User: Which surface of the Streptomyces MafI family immunity protein does this antibody Fv cover?

Target: MTHDRAALAASWKRTRTHLDSARAYFAPLPGIDLSTTTEFLDHNELGLAFDCMVHLADDLGLPLDFWRHMDRAAREMRLYSDEPHMPHREAAASCRRHLAAASERD

Starting Fv: VH: QITLKESGPTLVKPTQTLTLTCTVSGFSLTSYRMNWIRQPPGKALEWLGVIYYFGKKYYNAAFMSRLTITKDNSKNQVVLTMNNMDPVDTATYYCARFIEVNTFDVIDYWGQGTLVTVSS VL: DIQMTQSPSSLSASVGDRVTITCKASQDIEERLAWYQQKPGKAPKLLIYDAYSLQTGVPDRFSGSGYGTDFTFTISSLQPEDIATYFCQQYRSLPLTFGQGTKLEIK

The predicted pose of the binder on its target:
Amino acid sequence: MTHDRAALAASWKRTRTHLDSARAYFAPLPGIDLSTTTEFLDHNELGLAFDCMVHLADDLGLPLDFWRHMDRAAREMRLYSDEPHMPHREAAASCRRHLAAASERD
Amino acid sequence: QITLKESGPTLVKPTQTLTLTCTVSGFSLTSYRMNWIRQPPGKALEWLGVIYYFGKKYYNAAFMSRLTITKDNSKNQVVLTMNNMDPVDTATYYCARFIEVNTFDVIDYWGQGTLVTVSS
Amino acid sequence: DIQMTQSPSSLSASVGDRVTITCKASQDIEERLAWYQQKPGKAPKLLIYDAYSLQTGVPDRFSGSGYGTDFTFTISSLQPEDIATYFCQQYRSLPLTFGQGTKLEIK
């Protein structure tokens, strides 16, 4: 079985870029603790970083571009699977709901 | 240096509640997910459940009616509680931590385990 | 639940021998398979993840291969310190499930 490891690594790099872009939206907000998110990113645990950022953003009303970055990261990581018990399933579903809501406001 | 150590009673009577504590060092429970796994004598390992870094839990359906996993981040402790113990629950119990590799969870460190015997 | 069938249950080999252990998953798990070594009285140790990636610090005489349902673990030249039980584990989906283990002994 042959796997395209270079394509996978490139996908991981694009994922990190999307998450870094999304993370920047927290910088101007007071009282947001990014230490856990930053630790996940530093250890290349991108699915966990995604989960953590969705959780942090849940009640913040962040703009459409934030959720577009998160959506792109979720797509790169293939988190919109229909498989039961997917570790990131709840966060991915929440991301989709927020993206839809933010799109309606624009 | 990462360590995980299980502690608690080694002998439990049928119907009693088992409480095991996993004490960790070398990492923060705010950034890792923690598992409980057991191995009955002569049988394959059985996954019991996991507690996520933000407190969410997932349990093996076979045990979920009598299983609780909790944690205290400040004490570096993860606690397994299992009600209504039966002799078939005799096993070595392990805690273990997940890391994430390409969105999937891999156990990278285990405790040494503690044998719990359930008998009259 | 995904069942993992590991074989053989035990084996005995000489120092320098090539050793092969197999795992079969009851359904497609892609490459989401780990191999562990557990020496008597010790915690299990992760050797291989994603079917063929060596964990840091693991000697290169250990290797893994496979995709989908059929997986192989190999020790290219058995050493005395390799006496242990080896087991596979799938992490494609919860619940995590494990092979029953292979007890490896030196002749």
């Amino acid at each position: 079985m042959t796997h395209d490891r270079a394509a996978l690594a490139a996908s991981w790099k694009r994922t990190r870029t999307h998450l870094d872009s999304a993370r920047a939206y927290f910088a101007p907000l007071p009282g947001i603790d990014l230490s856990t998110t930053t630790e996940f990113l530093d250890h290349n645990e991108l699915g966990l970083a995604f989960d953590c950022m969705v959780h942090l953003a849940d009640d913040l009303g962040l703009p459409l571009d934030f959720w577009r970055h998160m959506d792109r990261a979720a797509r790169e990581m293939r988190l919109y699977s229909d498989e039961p018990h997917m570790p990131h399933r709840e966060a991915a579903a929440s991301c989709r709901r927020h993206l839809a809501a933010a799109s309606e406001r624009d | 240096q990462i360590t995980l150590k299980e502690s608690g009673p080694t002998l439990v009577k049928p119907t009693q509640t088992l409480t095991l504590t996993c004490t960790v060092s070398g990492f923060s429970l705010t950034s890792y997910r923690m598992n409980w796994i057991r191995q009955p004598p002569g049988k394959a390992l059985e996954w019991l459940g996991v507690i996520y870094y933000f407190g969410k839990k997932y349990y093996n359906a076979a045990f979920m009616s009598r299983l609780t996993i909790t944690k205290d981040n400040s004490k570096n402790q993860v606690v397994l509680t299992m009600n209504n113990m039966d002799p078939v629950d005799t096993a070595t119990y392990y805690c273990a931590r997940f890391i994430e590799v390409n969105t999937f969870d891999v156990i990278d460190y285990w405790g040494q385990g503690t044998l719990v015997t359930v008998s009259s | 639940d995904i069942q993992m069938t590991q074989s053989p249950s035990s084996l005995s080999a000489s120092v320098g021998d090539r050793v092969t252990i197999t795992c079969k998953a009851s359904q497609d798990i892609e490459e989401r398979l780990a191999w562990y070594q557990q020496k008597p009285g010790k915690a299990p140790k992760l050797l291989i993840y994603d079917a063929y990636s060596l964990q840091t610090g693991v000697p290169d005489r250990f290797s893994g291969s496979g995709y989908g349902t059929d997986f192989t673990f190999t020790i290219s030249s058995l050493q005395p310190e390799d006496i242990a039980t080896y087991f596979c584990q799938q992490y494609r989906s919860l619940p995590l499930t494990f092979g029953q283990g292979t007890k490896l002994e030196i002749k």

Model: It covers a largely helical patch where target F40, L46 and L48 lie among acidic E39, E45 and D51, along with a loop bearing P87 and H88. HC and LC mark the antibody's heavy and light chains, each numbered sequentially. All structures and outcomes here are predictions, with no measurements behind them.

User: What does HC D105F do in CDR-H3?

Model: It is expected to hurt badly. The aspartate only grazes target P87, so lost contacts hardly explain why this mutant cannot be placed reliably.

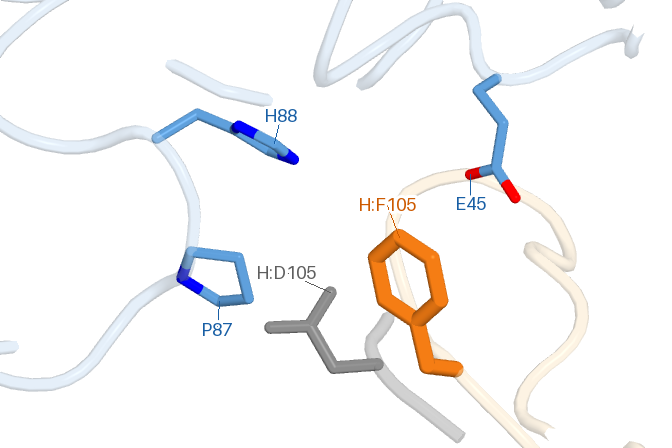
HC D105F near target E45, P87 and H88, with the old side chain gray, the new orange and target residues blue. Throughout, dashed lines are the polar contacts of just the one model drawn; the text follows the consensus of the predictions, so the two can differ.

User: And LC Y52D, in CDR-L2?

Model: On its own, this replacement should hurt greatly. The tyrosine lies against target R5 and hydrogen-bonds to it, while the aspartate mutant has no dependable binding mode.

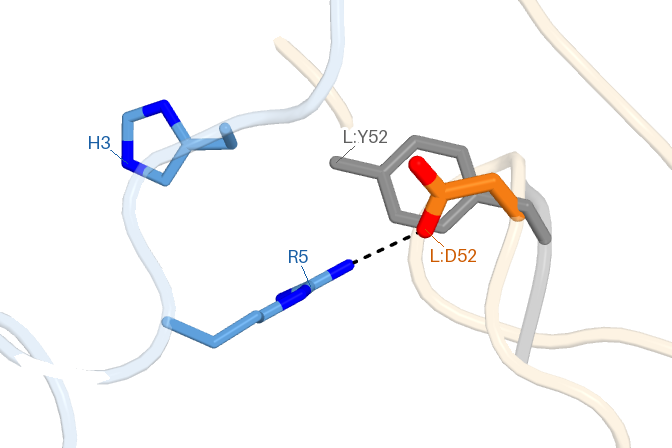
LC Y52D beside target H3 and R5.

User: What about HC T103A?

Model: Expect it to hurt severely. This CDR-H3 threonine nestles against target M77 and L79, and its backbone hydrogen-bonds to H88. The mutant's placement is uncertain, perhaps because alanine is too small to fill that space.

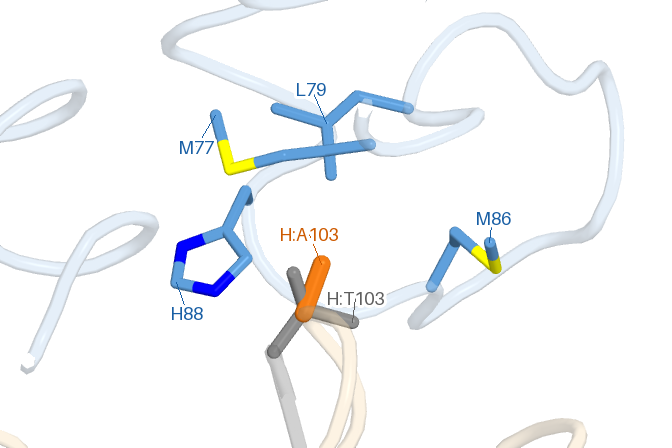
HC T103A with target M77, L79 and H88.

User: Next door, HC N102D?

Model: That is predicted to hurt a great deal. Asparagine touches and hydrogen-bonds to target W12. With aspartate no convincing complex forms, possibly because its charge suits this acidic region poorly.

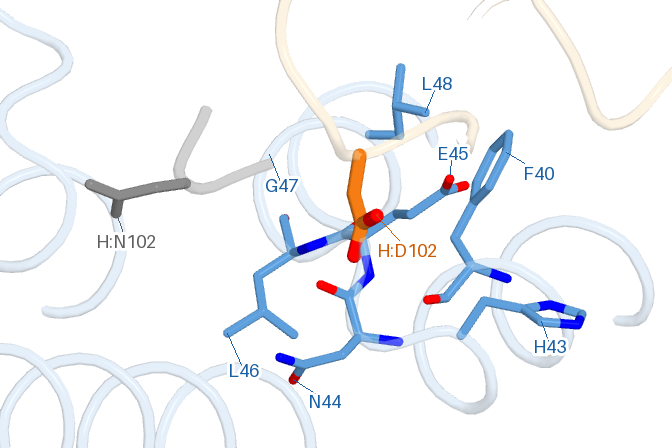
HC N102D overlaid on the earlier pose, near target F40 and H43 through L48.

User: How does HC Y58G fare?

Model: It too should hurt badly, leaving the pose unresolved. The tyrosine merely brushes target E90, so contacts explain little, though glycine might loosen CDR-H2.

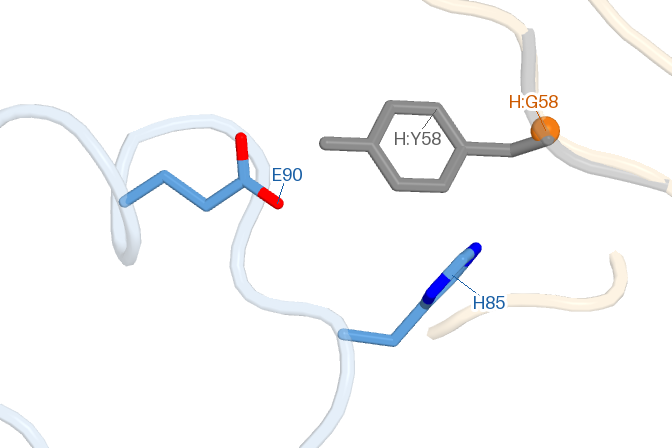
HC Y58G overlaid on the earlier pose, near target H85 and E90.

User: Suppose HC R33I and LC Y52D come together?

Model: The pair is expected to help, and becomes the parent sequence, the base for further mutants. In CDR-H1, isoleucine rests on target L48 as arginine does, while LC D52 only skims target T2 and R5. HC F104 gains packing on target P87, but HC S31, HC K56 and LC Y67 lose theirs on target F40, E90 and H3, respectively. Since LC Y52D alone hurts, the benefit likely comes from isoleucine, a nonpolar partner for leucine.

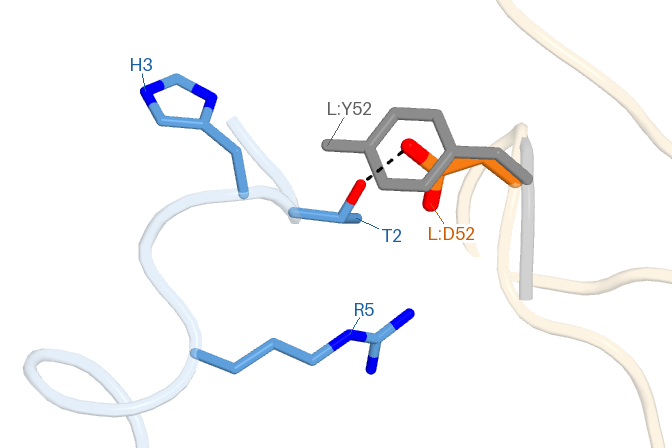
LC Y52D with target T2, H3 and R5.

User: What of HC K56N with LC E31I?

Model: Together they are predicted to hurt severely. The CDR-H2 lysine forms a salt bridge with target E90, and the CDR-L1 glutamate leans on target M1. The mutant has no trustworthy pose, and neither replacement can be blamed alone.

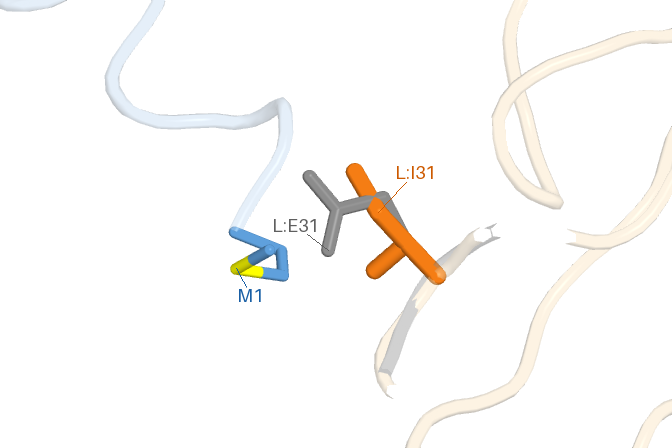
LC E31I overlaid on the earlier pose, near target M1.

User: And HC Y32H, in CDR-H1?

Model: This should help, and it joins the parent sequence. Tyrosine grazes target E39 and H43, histidine only E39. Neighboring HC S31 regains its packing on target F40, so the smaller ring may let the loop settle better.

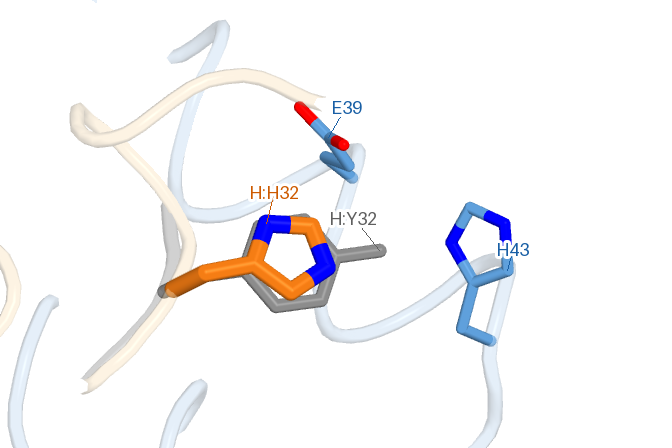
HC Y32H beside target E39 and H43.

User: What happens with HC I33E?

Model: It is expected to hurt greatly. Isoleucine's contact with target L48 gives way to a salt bridge with target R75, in a different pose. Charge seems less welcome than a nonpolar group beside that leucine.

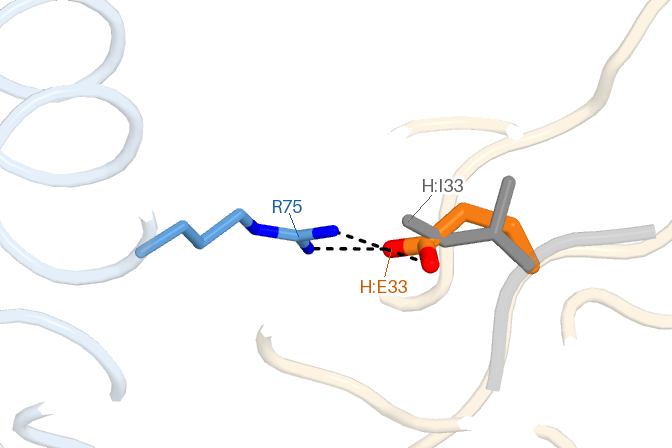
HC I33E and target R75, with the old binder overlaid on the new pose.

User: How about HC Y53F plus HC Y58F?

Model: Removing both CDR-H2 hydroxyls should hurt. HC F53 still meets target F40, L48 and C52, but loses T36 and the hydrogen bond to the C52 backbone. HC F58 has no lasting contact, and HC E100 loses its hydrogen bond to target H88. The two replacements' effects cannot be separated.

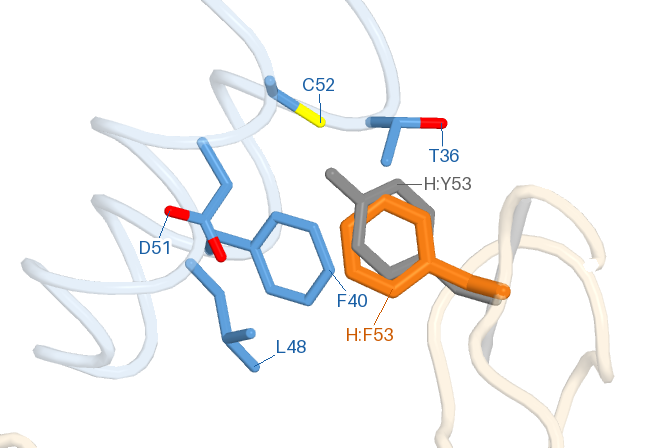
HC Y53F among target T36, F40, L48 and C52.

User: And HC K56Q by itself?

Model: Expect it to hurt badly, with no clear docking arrangement. Neutral glutamine cannot keep lysine's salt bridge to target E90, suggesting that the charge matters.

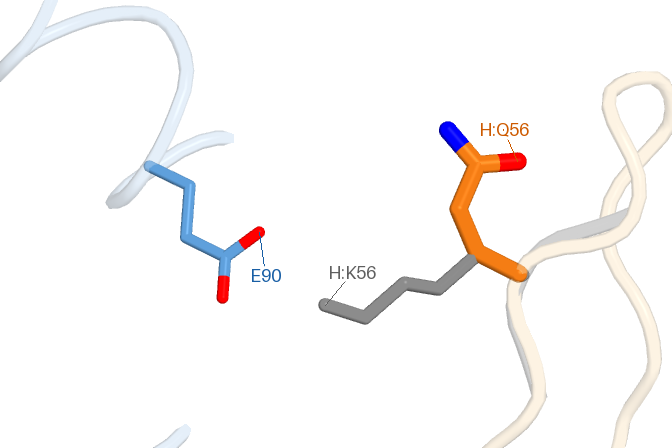
HC K56Q overlaid on the earlier pose, near target E90.

User: What about HC E100L with LC S53E?

Model: This mutant is predicted to hurt severely, and its pose is unreliable. HC E100 hydrogen-bonds to the target backbone at L46, G47 and L48, and to H88, which leucine's side chain cannot do. LC S53 only brushes target R5. The lost glutamate is the likelier cause, though it is not isolated.

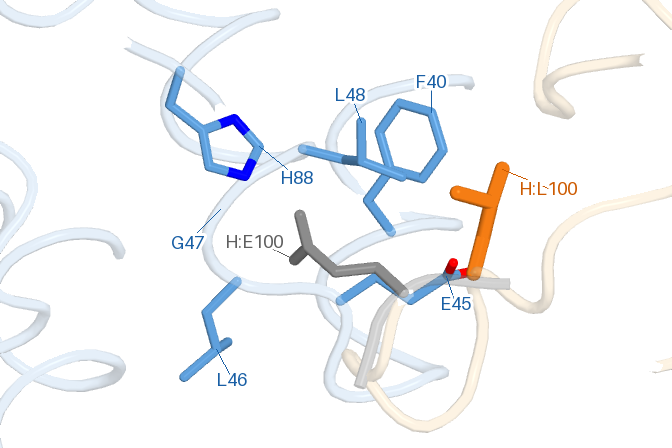
HC E100L overlaid on the earlier pose, near target E45 through L48 and H88.

User: And HC Y53M with HC T103Y?

Model: They are expected to hurt. Methionine keeps target F40 and L48 but gives up T36 and C52. The new tyrosine keeps target M77, trades L79 for W12 and L46, and hydrogen-bonds to S11 and T15. HC S31, F54 and K56 gain packing, yet HC positions 100 and 103 lose their hydrogen bonds to target H88. The gains apparently fail to cover the losses.

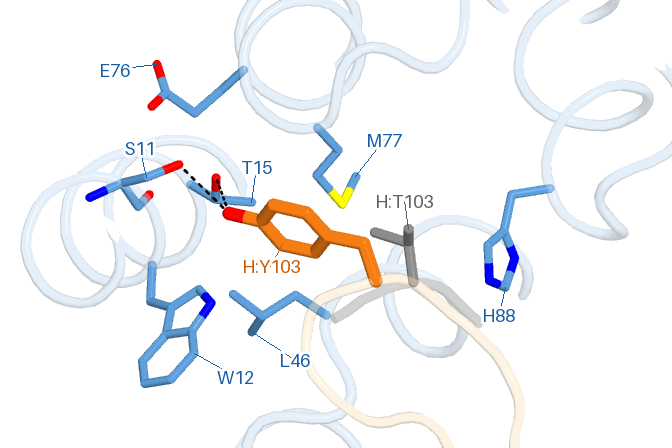
HC T103Y among target S11, W12, T15, L46 and M77.

User: What does HC H32F do?

Model: It should hurt. Either ring makes only glancing contact with target E39, so the contacts leave this unexplained.

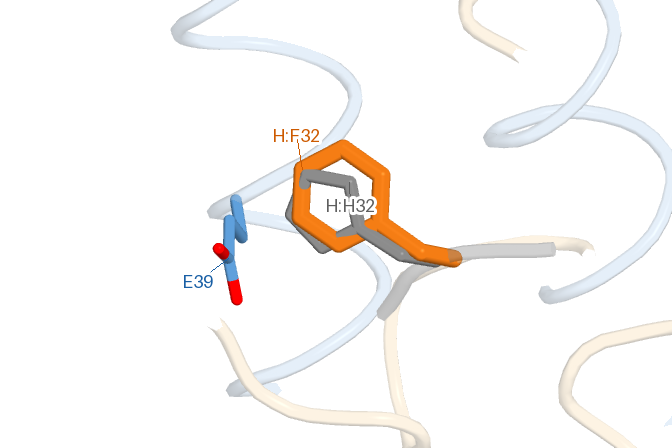
HC H32F beside target E39.

User: And its neighbor, HC S31V?

Model: That replacement is expected to hurt greatly. Serine sits against target E39 and F40 and hydrogen-bonds to E39. Valine is bulkier and lacks the hydroxyl, which may be why no credible pose emerges.

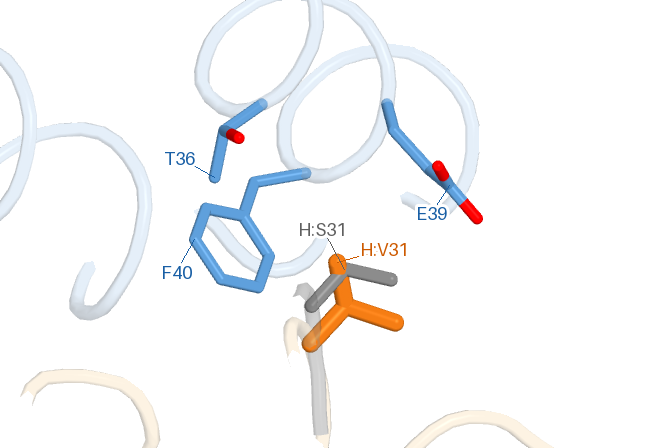
HC S31V with target T36, E39 and F40.

User: What does HC D105F do in the present parent sequence?

Model: Here it is expected to help, and it is carried forward. Aspartate has no stable partner, whereas phenylalanine lies against target L48, P87 and H88. That plausibly outweighs HC Y53 losing target C52 and HC N102 losing its hydrogen bond to target W12. The same replacement hurts the starting Fv badly, so its value appears to depend on the intervening changes.

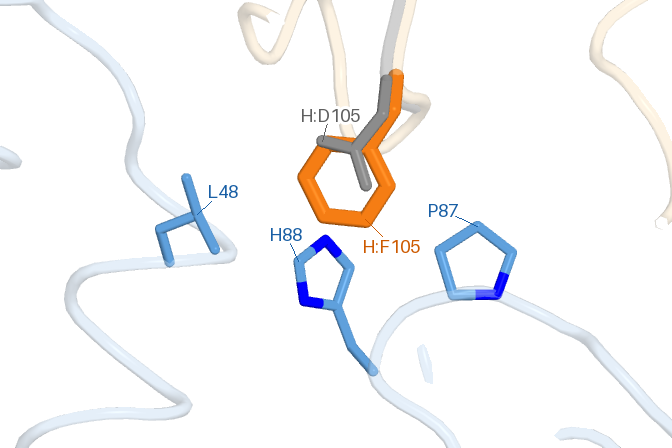
HC D105F with target L48, P87 and H88.

User: How does HC K56Y fare?

Model: The prediction is that it hurts. Tyrosine finds no steady contact to replace the salt bridge with target E90, again pointing to a preference for positive charge.

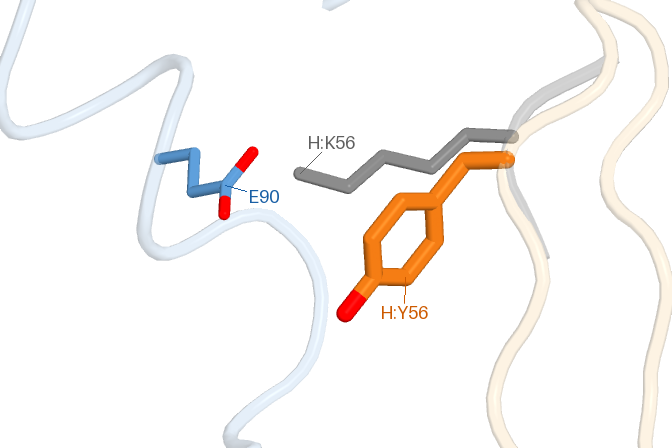
HC K56Y near target E90.

User: And LC L94Q, in CDR-L3?

Model: It should make little difference, so the parent sequence stays. Unlike leucine, glutamine rests on target H85, and HC N102 recovers its hydrogen bond to target W12, without evident benefit.

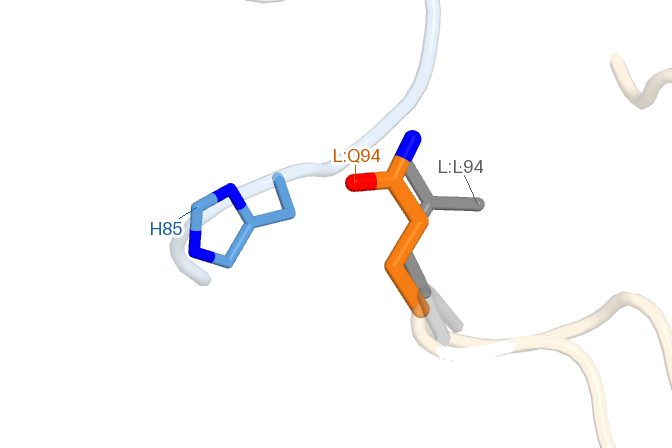
LC L94Q beside target H85.

User: Which design comes out best overall?

Model: The one carrying HC Y32H, HC R33I, HC D105F and LC Y52D. It is predicted to be far better than the start, with a confidently modelled interface.

Final Fv: VH: QITLKESGPTLVKPTQTLTLTCTVSGFSLTSHIMNWIRQPPGKALEWLGVIYYFGKKYYNAAFMSRLTITKDNSKNQVVLTMNNMDPVDTATYYCARFIEVNTFFVIDYWGQGTLVTVSS VL: DIQMTQSPSSLSASVGDRVTITCKASQDIEERLAWYQQKPGKAPKLLIYDADSLQTGVPDRFSGSGYGTDFTFTISSLQPEDIATYFCQQYRSLPLTFGQGTKLEIK

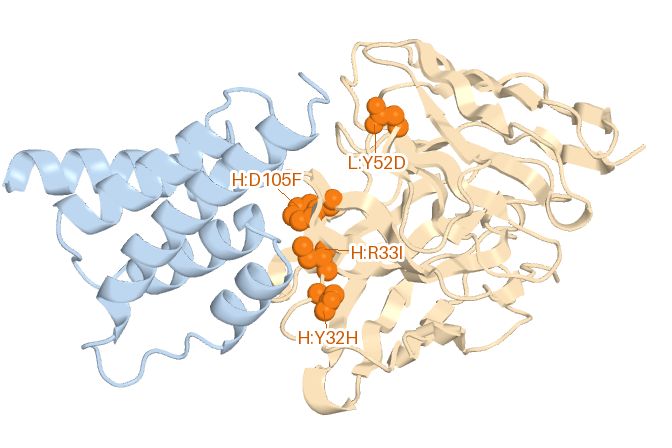
The whole final complex, with the target pale blue, the binder pale orange and side chains differing from the start as orange spheres.

User: So what does this target want from a binder?

Model: The predictions favor hydrophobic packing around target L48, from isoleucine at HC 33, tyrosine at HC 53 and, in this background, phenylalanine at HC 105, with HC F104 covering target M86 and P87. Around that core they favor specific polar partners: HC S31's small hydroxyl for target E39, HC K56's positive charge for target E90, and HC E100's carboxylate for the target backbone from L46 to L48. Threonine at HC 103 fits against target M77 and L79, LC R92 pairs with target E83, and histidine is preferred at HC 32.

They argue against charge at HC 33, a neutral residue at HC 56, valine at HC 31, glycine at HC 58, aspartate at HC 102 and alanine at HC 103. Extra contacts alone do not promise better predicted binding, particularly when hydrogen bonds to target H88 are lost in exchange.